Minibinder substitutions against an HTH marR-type domain-containing protein

The target was an HTH marR-type domain-containing protein from Alphaproteobacteria.

Target sequence: MPYRASSLTEGQTLPDTARETTLKRPRARDNRQPKLALGLLPDLIGYSLRKAQIAVFQNFQNAVAPHDITPGQFGVLILIRENVGLSQSELGSAVGIDRSTMVAVIDRLESRGWVVRAPSPNDRRSYALELSPAGTALVEDLIPRVRAHERTMAKDLNKQEQAILIDLLNRVSRAS

Starting binder sequence: MPYDFDRAFERFERLERRAYRTGERRYSNRAYRLGEEILDELRASGRASRRDLKALELRIDEHLYYGTGYAALRRARR

In silico complex, binder last:
Amino acid sequence: MPYRASSLTEGQTLPDTARETTLKRPRARDNRQPKLALGLLPDLIGYSLRKAQIAVFQNFQNAVAPHDITPGQFGVLILIRENVGLSQSELGSAVGIDRSTMVAVIDRLESRGWVVRAPSPNDRRSYALELSPAGTALVEDLIPRVRAHERTMAKDLNKQEQAILIDLLNRVSRAS
Amino acid sequence: MPYDFDRAFERFERLERRAYRTGERRYSNRAYRLGEEILDELRASGRASRRDLKALELRIDEHLYYGTGYAALRRARR
């Protein structure tokens, strides 16, 4: 929970402006939870980001549970659906996954019966990718479930706030 | 020959640490492939619980996102 060496802070990373709000944090029903002094943790992007990531992944897994699919697998199926006939190597290059790793990813999805390979007219050393009929049906069932998951994660955010959050997260990821 | 899970996991974790330390995708890509190999061997052995298999599967999946996985999802969203 605490960051490694998180007590070694040299400068302010954030202005101290958020603590003047009048809004009370909603209280969960929890009369046995231990109380901990969190120090600087609530002011750290990494602390809040890790907490949000855990909640989002858990909710995603619950939303898609009948199908036993990971967020990464879902993303790849969407990319194949939107780019019918794109070769396996072209997809890997576009998303920055090397050829051997894309082979492993696609092998897994094919073994689940969701993806089919055909010889690629553009690259004899690779395959054109399509969703199988089962993969298409799966994605059509998953999309509303993922949209509901997204509404749950954003239930206290309006559309503008959600767009700002996504933009801010993208800016943070580019800082490295 | 029996699969050496201890050695394979040690290699997997070294790749994870290198990926974390450097941010270089080649280590995430290698970690993903080795992780999938370990997962397949664990499933074939029948010795790992469903919960442990799922935890490893999700740990492996994160290597699709470190570096490039989120970029792919952003492009797909438009």
């Amino acid at each position: 929970m605490p960051y490694r060496a998180s007590s070694l802070t040299e400068g302010q990373t954030l202005p101290d402006t958020a603590r003047e709000t009048t809004l009370k944090r909603p209280r969960a029903r929890d009369n046995r939870q231990p109380k901990l002094a969190l120090g600087l943790l609530p002011d750290l992007i990494g602390y809040s980001l890790r907490k949000a990531q855990i909640a989002v992944f858990q909710n995603f897994q619950n939303a898609v549970a009948p199908h036993d699919i990971t967020p990464g697998q879902f993303g790849v199926l969407i990319l194949i659906r939107e780019n019918v006939g794109l070769s396996q190597s072209e997809l890997g290059s576009a998303v920055g996954i090397d050829r051997s790793t894309m082979v492993a990813v696609i092998d897994r999805l094919e073994s689940r019966g969701w993806v089919v390979r055909a010889p690629s007219p553009n690259d004899r050393r690779s395959y054109a990718l399509e969703l199988s009929p089962a993969g298409t049906a799966l994605v059509e069932d998953l999309i509303p479930r993922v949209r509901a998951h997204e509404r749950t994660m954003a239930k206290d955010l309006n559309k503008q706030e959600q767009a700002i959050l996504i933009d801010l997260l993208n800016r943070v990821s580019r800082a490295s | 020959m029996p699969y050496d899970f201890d050695r394979a996991f040690e290699r997997f974790e070294r790749l994870e640490r290198r990926a974390y330390r450097t941010g270089e995708r080649r280590y995430s890509n290698r970690a993903y492939r080795l992780g999938e190999e370990i997962l397949d061997e664990l499933r074939a052995s029948g010795r790992a619980s469903r919960r442990d298999l799922k935890a490893l599967e999700l740990r492996i999946d994160e290597h699709l996102y470190y570096g490039t996985g989120y970029a792919a999802l952003r492009r797909a969203r438009r």

All structures and binding effects described here were computed, and would need confirming by experiment.

Design 1. Model output for p.Tyr32Ile + p.Leu58Tyr showed impaired binding relative to the starting binder, which remained the reference. On binder helix 2, Tyr32 had rested against target Thr101 and Val105, whereas the shorter Ile reached only Thr101. On helix 3, Tyr58 kept leucine's contacts with target Gln61 and Thr70 and added Pro71. The binder also shifted, and neither substitution could be blamed alone.

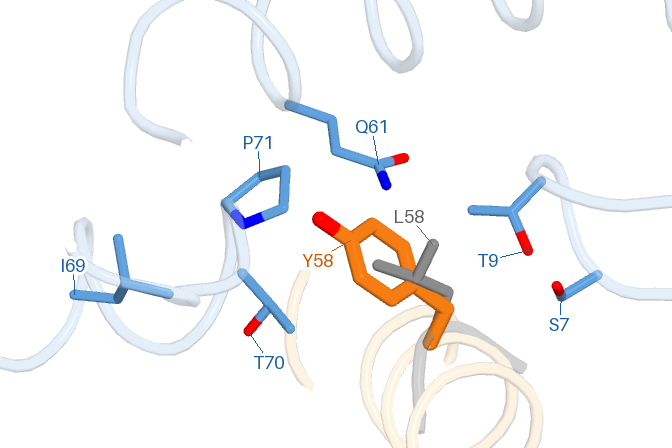
p.Leu58Tyr with target Gln61, Thr70 and Pro71, showing the old side chain in gray, the new one in orange and target residues in blue. The close-ups each come from a single predicted structure, whose polar contacts are dashed; a bond that most other predictions lack is treated as absent in the text.

Design 2. In a word, the prediction for p.Gly67Leu + p.Thr68Leu was better. On helix 3, Gly67 had made no consistent contact, while Leu67 met target Ile97. Thr68 had touched target Val95 and Gly96, hydrogen bonding to the Val95 backbone; Leu68 gave up that bond and lay against Gly72, Gly75, Val76 and Val95. Covering this nonpolar patch probably helped, though the binder also moved and its Asn29 and Asp61 formed new hydrogen bonds. Both substitutions were carried forward in the new reference.

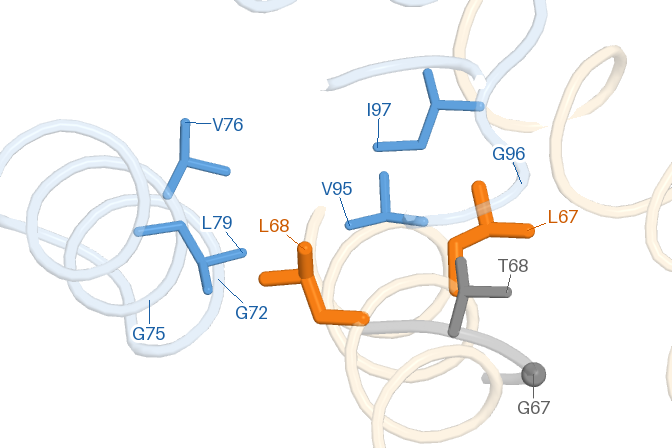
p.Gly67Leu + p.Thr68Leu with target Gly72, Val76, Val95 and Ile97, the old binder laid onto the new pose.

Design 3. For p.Arg25Leu + p.Leu68Asn, predicted affinity fell relative to the reference. On helix 2, Leu25 only grazed target Gly96, where arginine had made fuller contact. Asn68 traded leucine's nonpolar packing for a hydrogen bond to the target Gly72 backbone. As with threonine, a polar side chain seemed a poor match for this patch, although position 25 may have contributed. Neither substitution was kept.

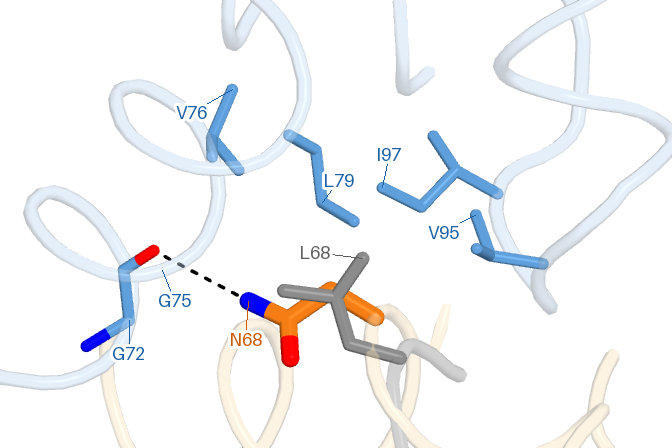
p.Leu68Asn with target Gly72, Gly75, Val76 and Val95.

Design 4. With p.Leu39Asn + p.Asp61Asn + p.Leu73Asp, the modelled interface bound worse. Asp61, on helix 3, had hydrogen bonded to target Thr70 and the backbone of Gly72 and Gln73; Asn61 lost the Gln73 bond. A carboxylate may suit those backbone amides better than a neutral group. Asn39, on helix 2, lost a marginal contact with target Arg108, and Asp73, on helix 4, loosened the contact with target Ser173. The reference stood.

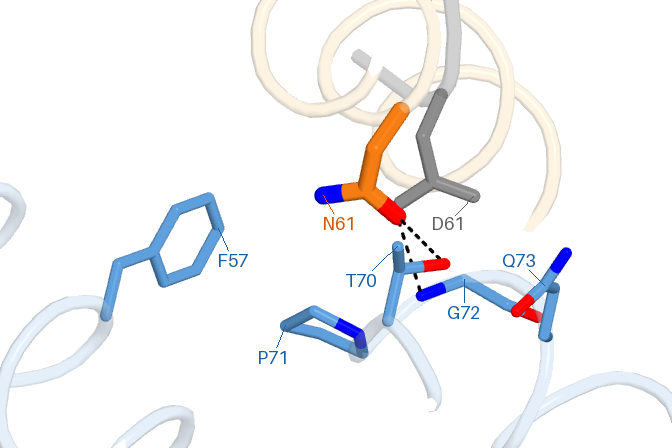
p.Asp61Asn with target Thr70, Gly72 and Gln73.

Design 5. When the binder took on p.Leu64Met + p.Ala71Asn, the computed result was a loss of binding. Leu64, on helix 3, had sat against target Gly72, Val76 and Val105, and methionine missed Val76. Position 71, on helix 4, touched target Val95 either way. Branched leucine may have fitted better, or asparagine may have been too polar beside valine. Both substitutions were dropped.

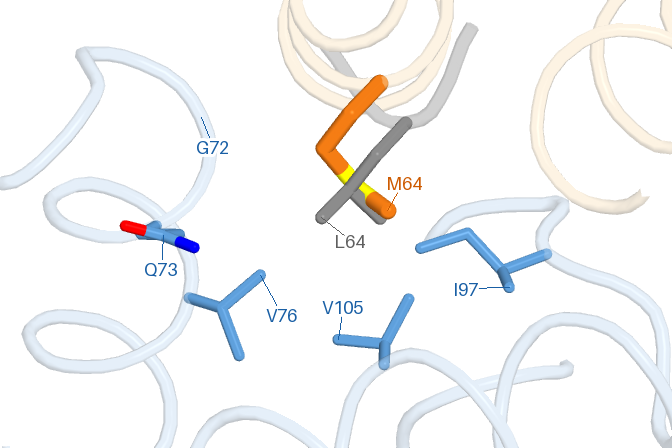
p.Leu64Met with target Gly72, Val76 and Val105.

Design 6. Placed in the reference, p.Arg33Phe + p.Glu57Arg + p.Leu58Met seemed unfavorable to predicted binding. On helix 2, Phe33 touched target Ser100 and Ala104 but could not replace arginine's salt bridge to Asp98 or hydrogen bond to Thr101. On helix 3, Arg57 exchanged a like-charge pairing with target Asp68 for another with Arg108, while Met58 kept leucine's partners. Poorer charge matching was a plausible cause, and the set was discarded.

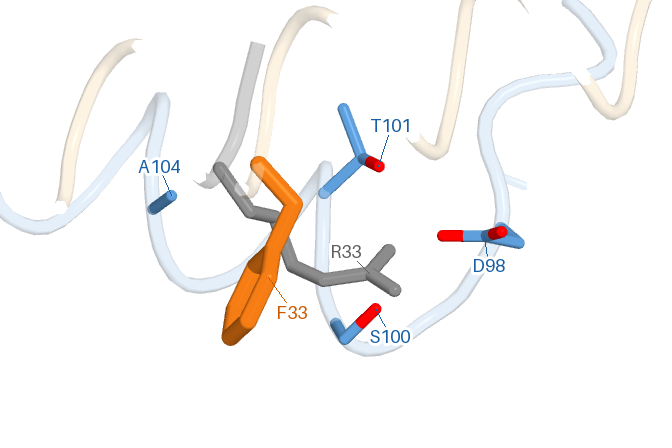
p.Arg33Phe with target Asp98, Ser100, Thr101 and Ala104.

Design 7. Model output for p.Asn29Tyr + p.Asp61Ser + p.Leu64Asn showed severely impaired binding. The binder could not be placed reliably, so its new contacts were unknown. In the reference, which was retained, Asn29 on helix 2 hydrogen bonded to target Thr101 and the backbone of Gly96 and Asp98. Disturbing these bonds along with those of binder Asp61 and the packing of Leu64 probably removed too much support.

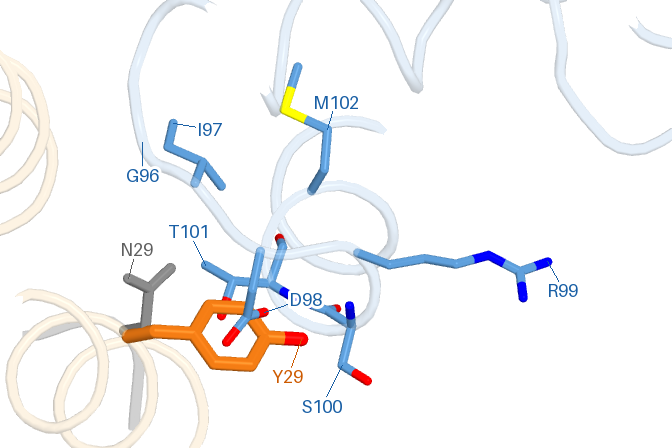
p.Asn29Tyr with target Gly96, Asp98 and Thr101, the variant laid onto the reference pose.

Design 8. Summed up briefly, the prediction for p.Asn29Gln + p.Asp61Tyr + p.Leu68Tyr was far worse. No dependable arrangement of the complex emerged, leaving no new contacts to explain it. Binder Asp61 and Leu68 had both lain against target Gly72, where bulky rings may have been hard to accommodate. None of the substitutions was kept.

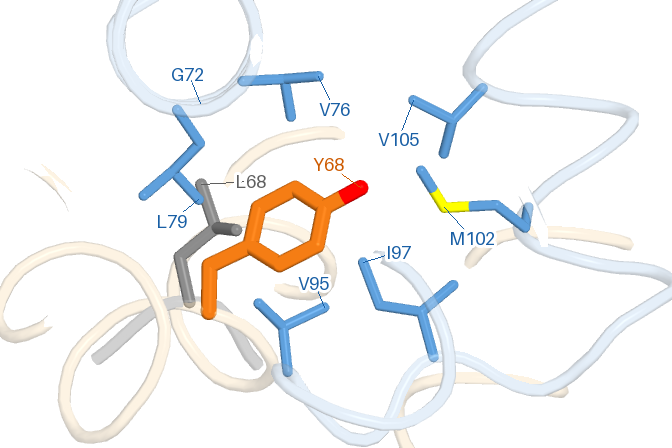
p.Leu68Tyr with target Gly72, Val76, Val95 and Ile97, the variant laid onto the reference pose.

Design 9. For p.Tyr32Phe + p.Leu67Gly + p.Leu68Tyr, computed affinity fell below that of the reference. Phe32 kept target Thr101 and Val105 but lost Ala104. Gly67 gave up target Ile97, and Tyr68, despite its size, made no lasting contact where leucine had been well seated. Uncovering the nonpolar patch was the likeliest cost, and the reference was unchanged.

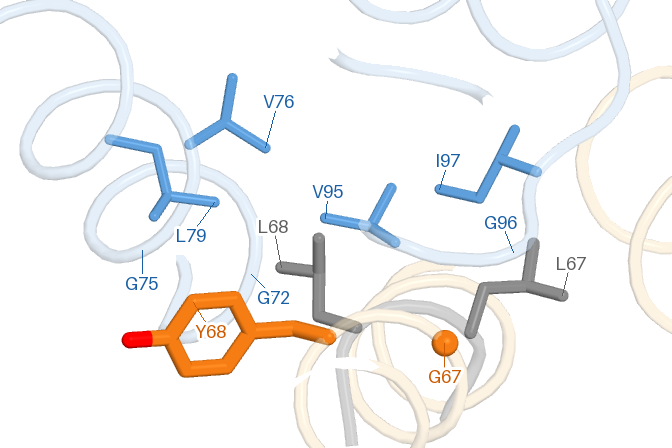
p.Leu67Gly + p.Leu68Tyr with target Gly72, Val76, Val95 and Ile97.

Design 10. With p.Arg33Ile + p.Leu68Met, the interface was predicted to bind worse. Ile33 stayed against target Ser100 and Thr101, but without arginine's hydrogen bond or its salt bridge to Asp98. Met68 kept target Gly75 and Val76 while losing Gly72 and Val95, suggesting that shape mattered there as well as hydrophobicity. Either loss could have been responsible, and the pair was dropped.

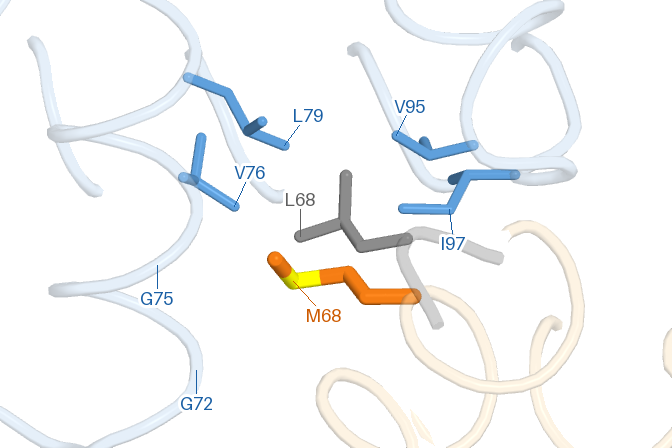
p.Leu68Met with target Gly72, Gly75, Val76 and Val95.

Design 11. Giving the binder p.Leu56Arg + p.Leu58Asp + p.Asp61Tyr, all on helix 3, resulted in a large predicted loss of binding. Its placement was too uncertain to read contacts from. Leu56 had not engaged the target, whereas Leu58 and Asp61 had both met target Thr70. Adding charge at 58 and bulk at 61 may have disrupted that site. The reference stood.

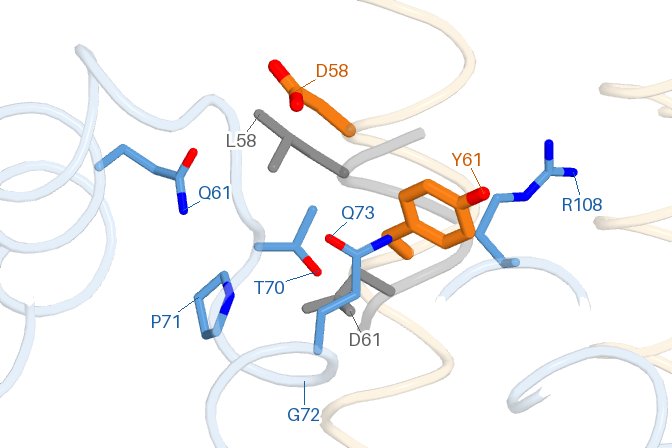
p.Leu58Asp + p.Asp61Tyr with target Gln61, Thr70 and Gly72, the variant laid onto the reference pose.

Design 12. In the reference, p.Asn29Pro + p.Tyr65Leu appeared inconsequential for modelled binding. Pro29 lost all of asparagine's hydrogen bonds and simply leaned on target Thr101. On helix 3, Leu65 met target Phe57, Pro71 and Gly72, as tyrosine had. Unless the substitutions offset each other, the Asn29 bonds mattered less than the structure suggested. Neither substitution was adopted.

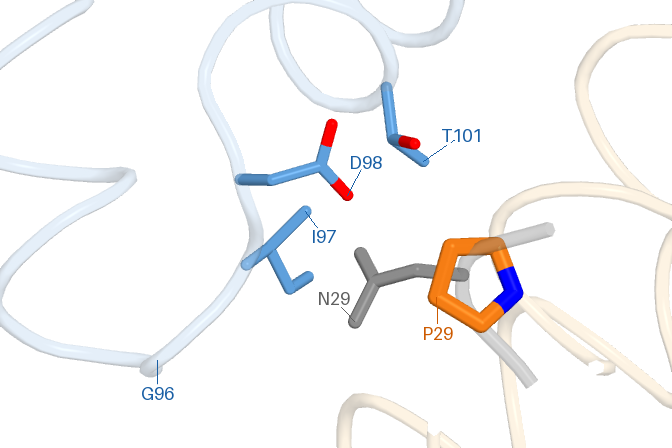
p.Asn29Pro with target Gly96, Asp98 and Thr101.

Design 13. Model output for p.Leu39Asp + p.Glu62Gln + p.Leu67Pro indicated impaired binding. Asp39 turned a glancing contact with target Arg108 into a salt bridge, and position 62, on helix 3, had no regular partner before or after. Pro67 lost target Ile97 and may have distorted its own helix, plausibly outweighing any benefit from the bridge. The set was discarded.

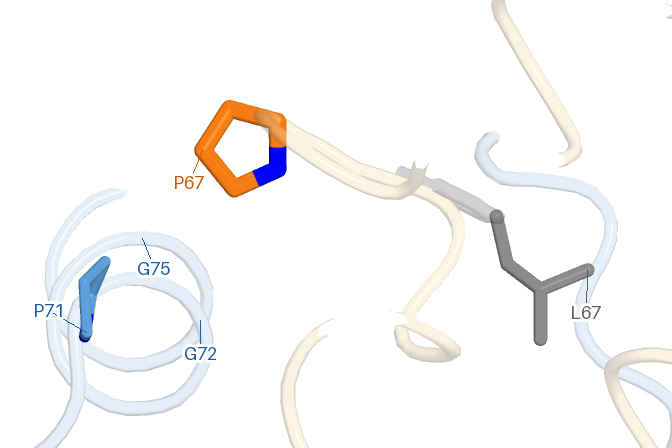
p.Leu67Pro with target Pro71, Gly72 and Gly75, the old binder laid onto the new pose.

Design 14. In a word, the computed effect of p.Asp40Gln + p.Tyr65Phe was neutral. On helix 2, Gln40 lost aspartate's salt bridge to target Arg108, but binder Glu57 formed one instead, perhaps compensating. Phe65 retained target Phe57, Pro71 and Gly72, again suggesting that the tyrosine hydroxyl was dispensable. The reference was retained.

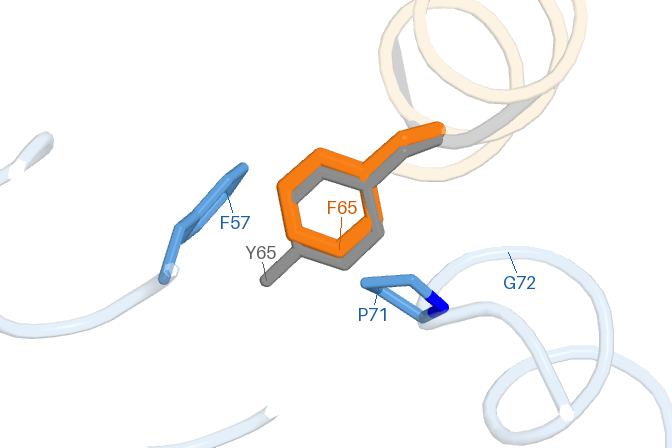
p.Tyr65Phe with target Phe57, Pro71 and Gly72.

Design 15. For p.Arg25Asn + p.Glu36Met + p.Leu39Tyr, all on helix 2, predicted affinity rose relative to the reference. Met36 lay against target Arg108, replacing glutamate's salt bridge. Tyr39 only brushed that arginine, as leucine had, and Asn25 made less contact with target Gly96 than Arg25 had. Nonpolar packing along Arg108 may have been worth more than the ion pair, but the binder shifted and the contacts did not clearly explain the gain. All three substitutions entered the new reference.

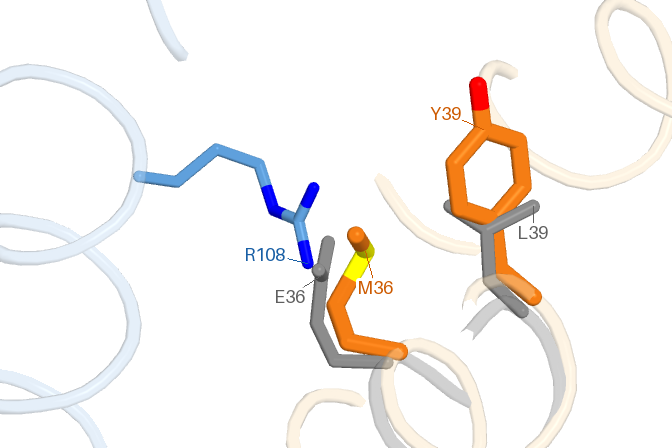
p.Glu36Met + p.Leu39Tyr with target Arg108.

Design 16. With p.Asp61Asn + p.Tyr70Glu, the modelled interface bound far worse. Asn61 still touched target Thr70 but lost aspartate's hydrogen bonds to it and to the Gly72 backbone, and binder Leu58 slipped off Thr70. Binder position 70, on helix 4, had no consistent target contact in either form. That pointed to the loss of Asp61, although an indirect effect of Glu70 remained possible. Neither substitution was kept.

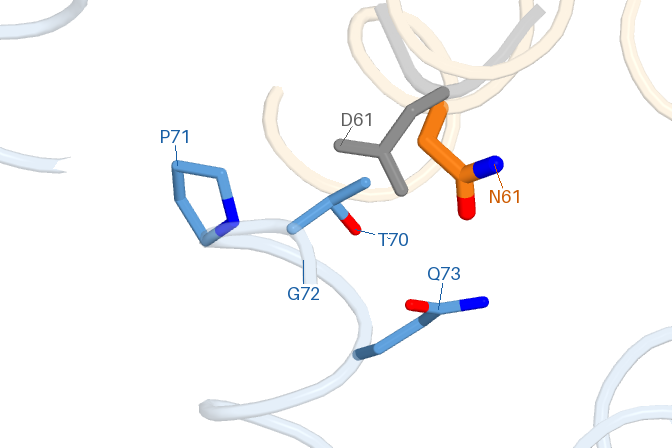
p.Asp61Asn with target Thr70, Pro71, Gly72 and Gln73.

The best overall was design 15, carrying p.Arg25Asn + p.Glu36Met + p.Leu39Tyr + p.Gly67Leu + p.Thr68Leu. It was predicted to bind far better than the starting binder, and its interface was modelled with confidence.

Final binder sequence: MPYDFDRAFERFERLERRAYRTGENRYSNRAYRLGMEIYDELRASGRASRRDLKALELRIDEHLYYLLGYAALRRARR

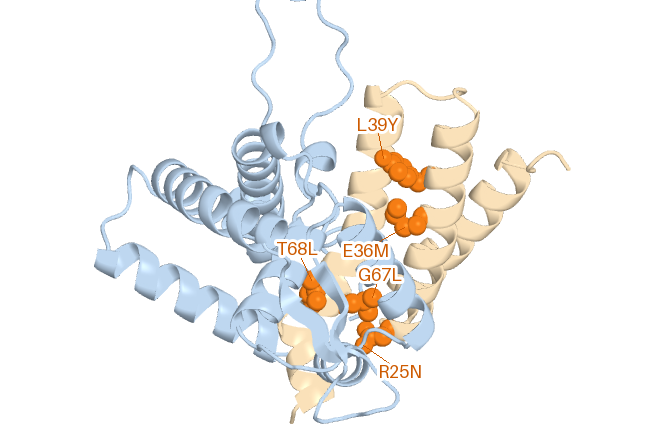
The whole final complex, with the target in pale blue, the binder in pale orange and side chains that differ from the start as orange spheres.

The predictions favored a binder whose helix 3 combined a polar anchor with fitted nonpolar side chains. The anchor was Asp61, hydrogen bonded to target Thr70 and the Gly72 backbone; every design that replaced it fared worse, even with asparagine. Leucines at binder positions 64, 67 and 68 covered target Gly72, Gly75, Val76, Val95, Ile97 and Val105, while Leu58 met target Gln61 and Thr70. On helix 2, the predictions favored Arg33 paired with target Asp98, and Met36 against target Arg108 in the company of binder Asn25 and Tyr39. Binder position 65 accepted tyrosine, phenylalanine or leucine, and the polar contacts of Asn29 and Asp40 appeared replaceable.

The predictions disfavored designs with a polar residue, methionine or tyrosine at binder position 68, glycine or proline at 67, methionine or asparagine at 64, or a nonpolar residue at 33. Because substitutions always came in groups, each of these preferences was an inference from combined effects.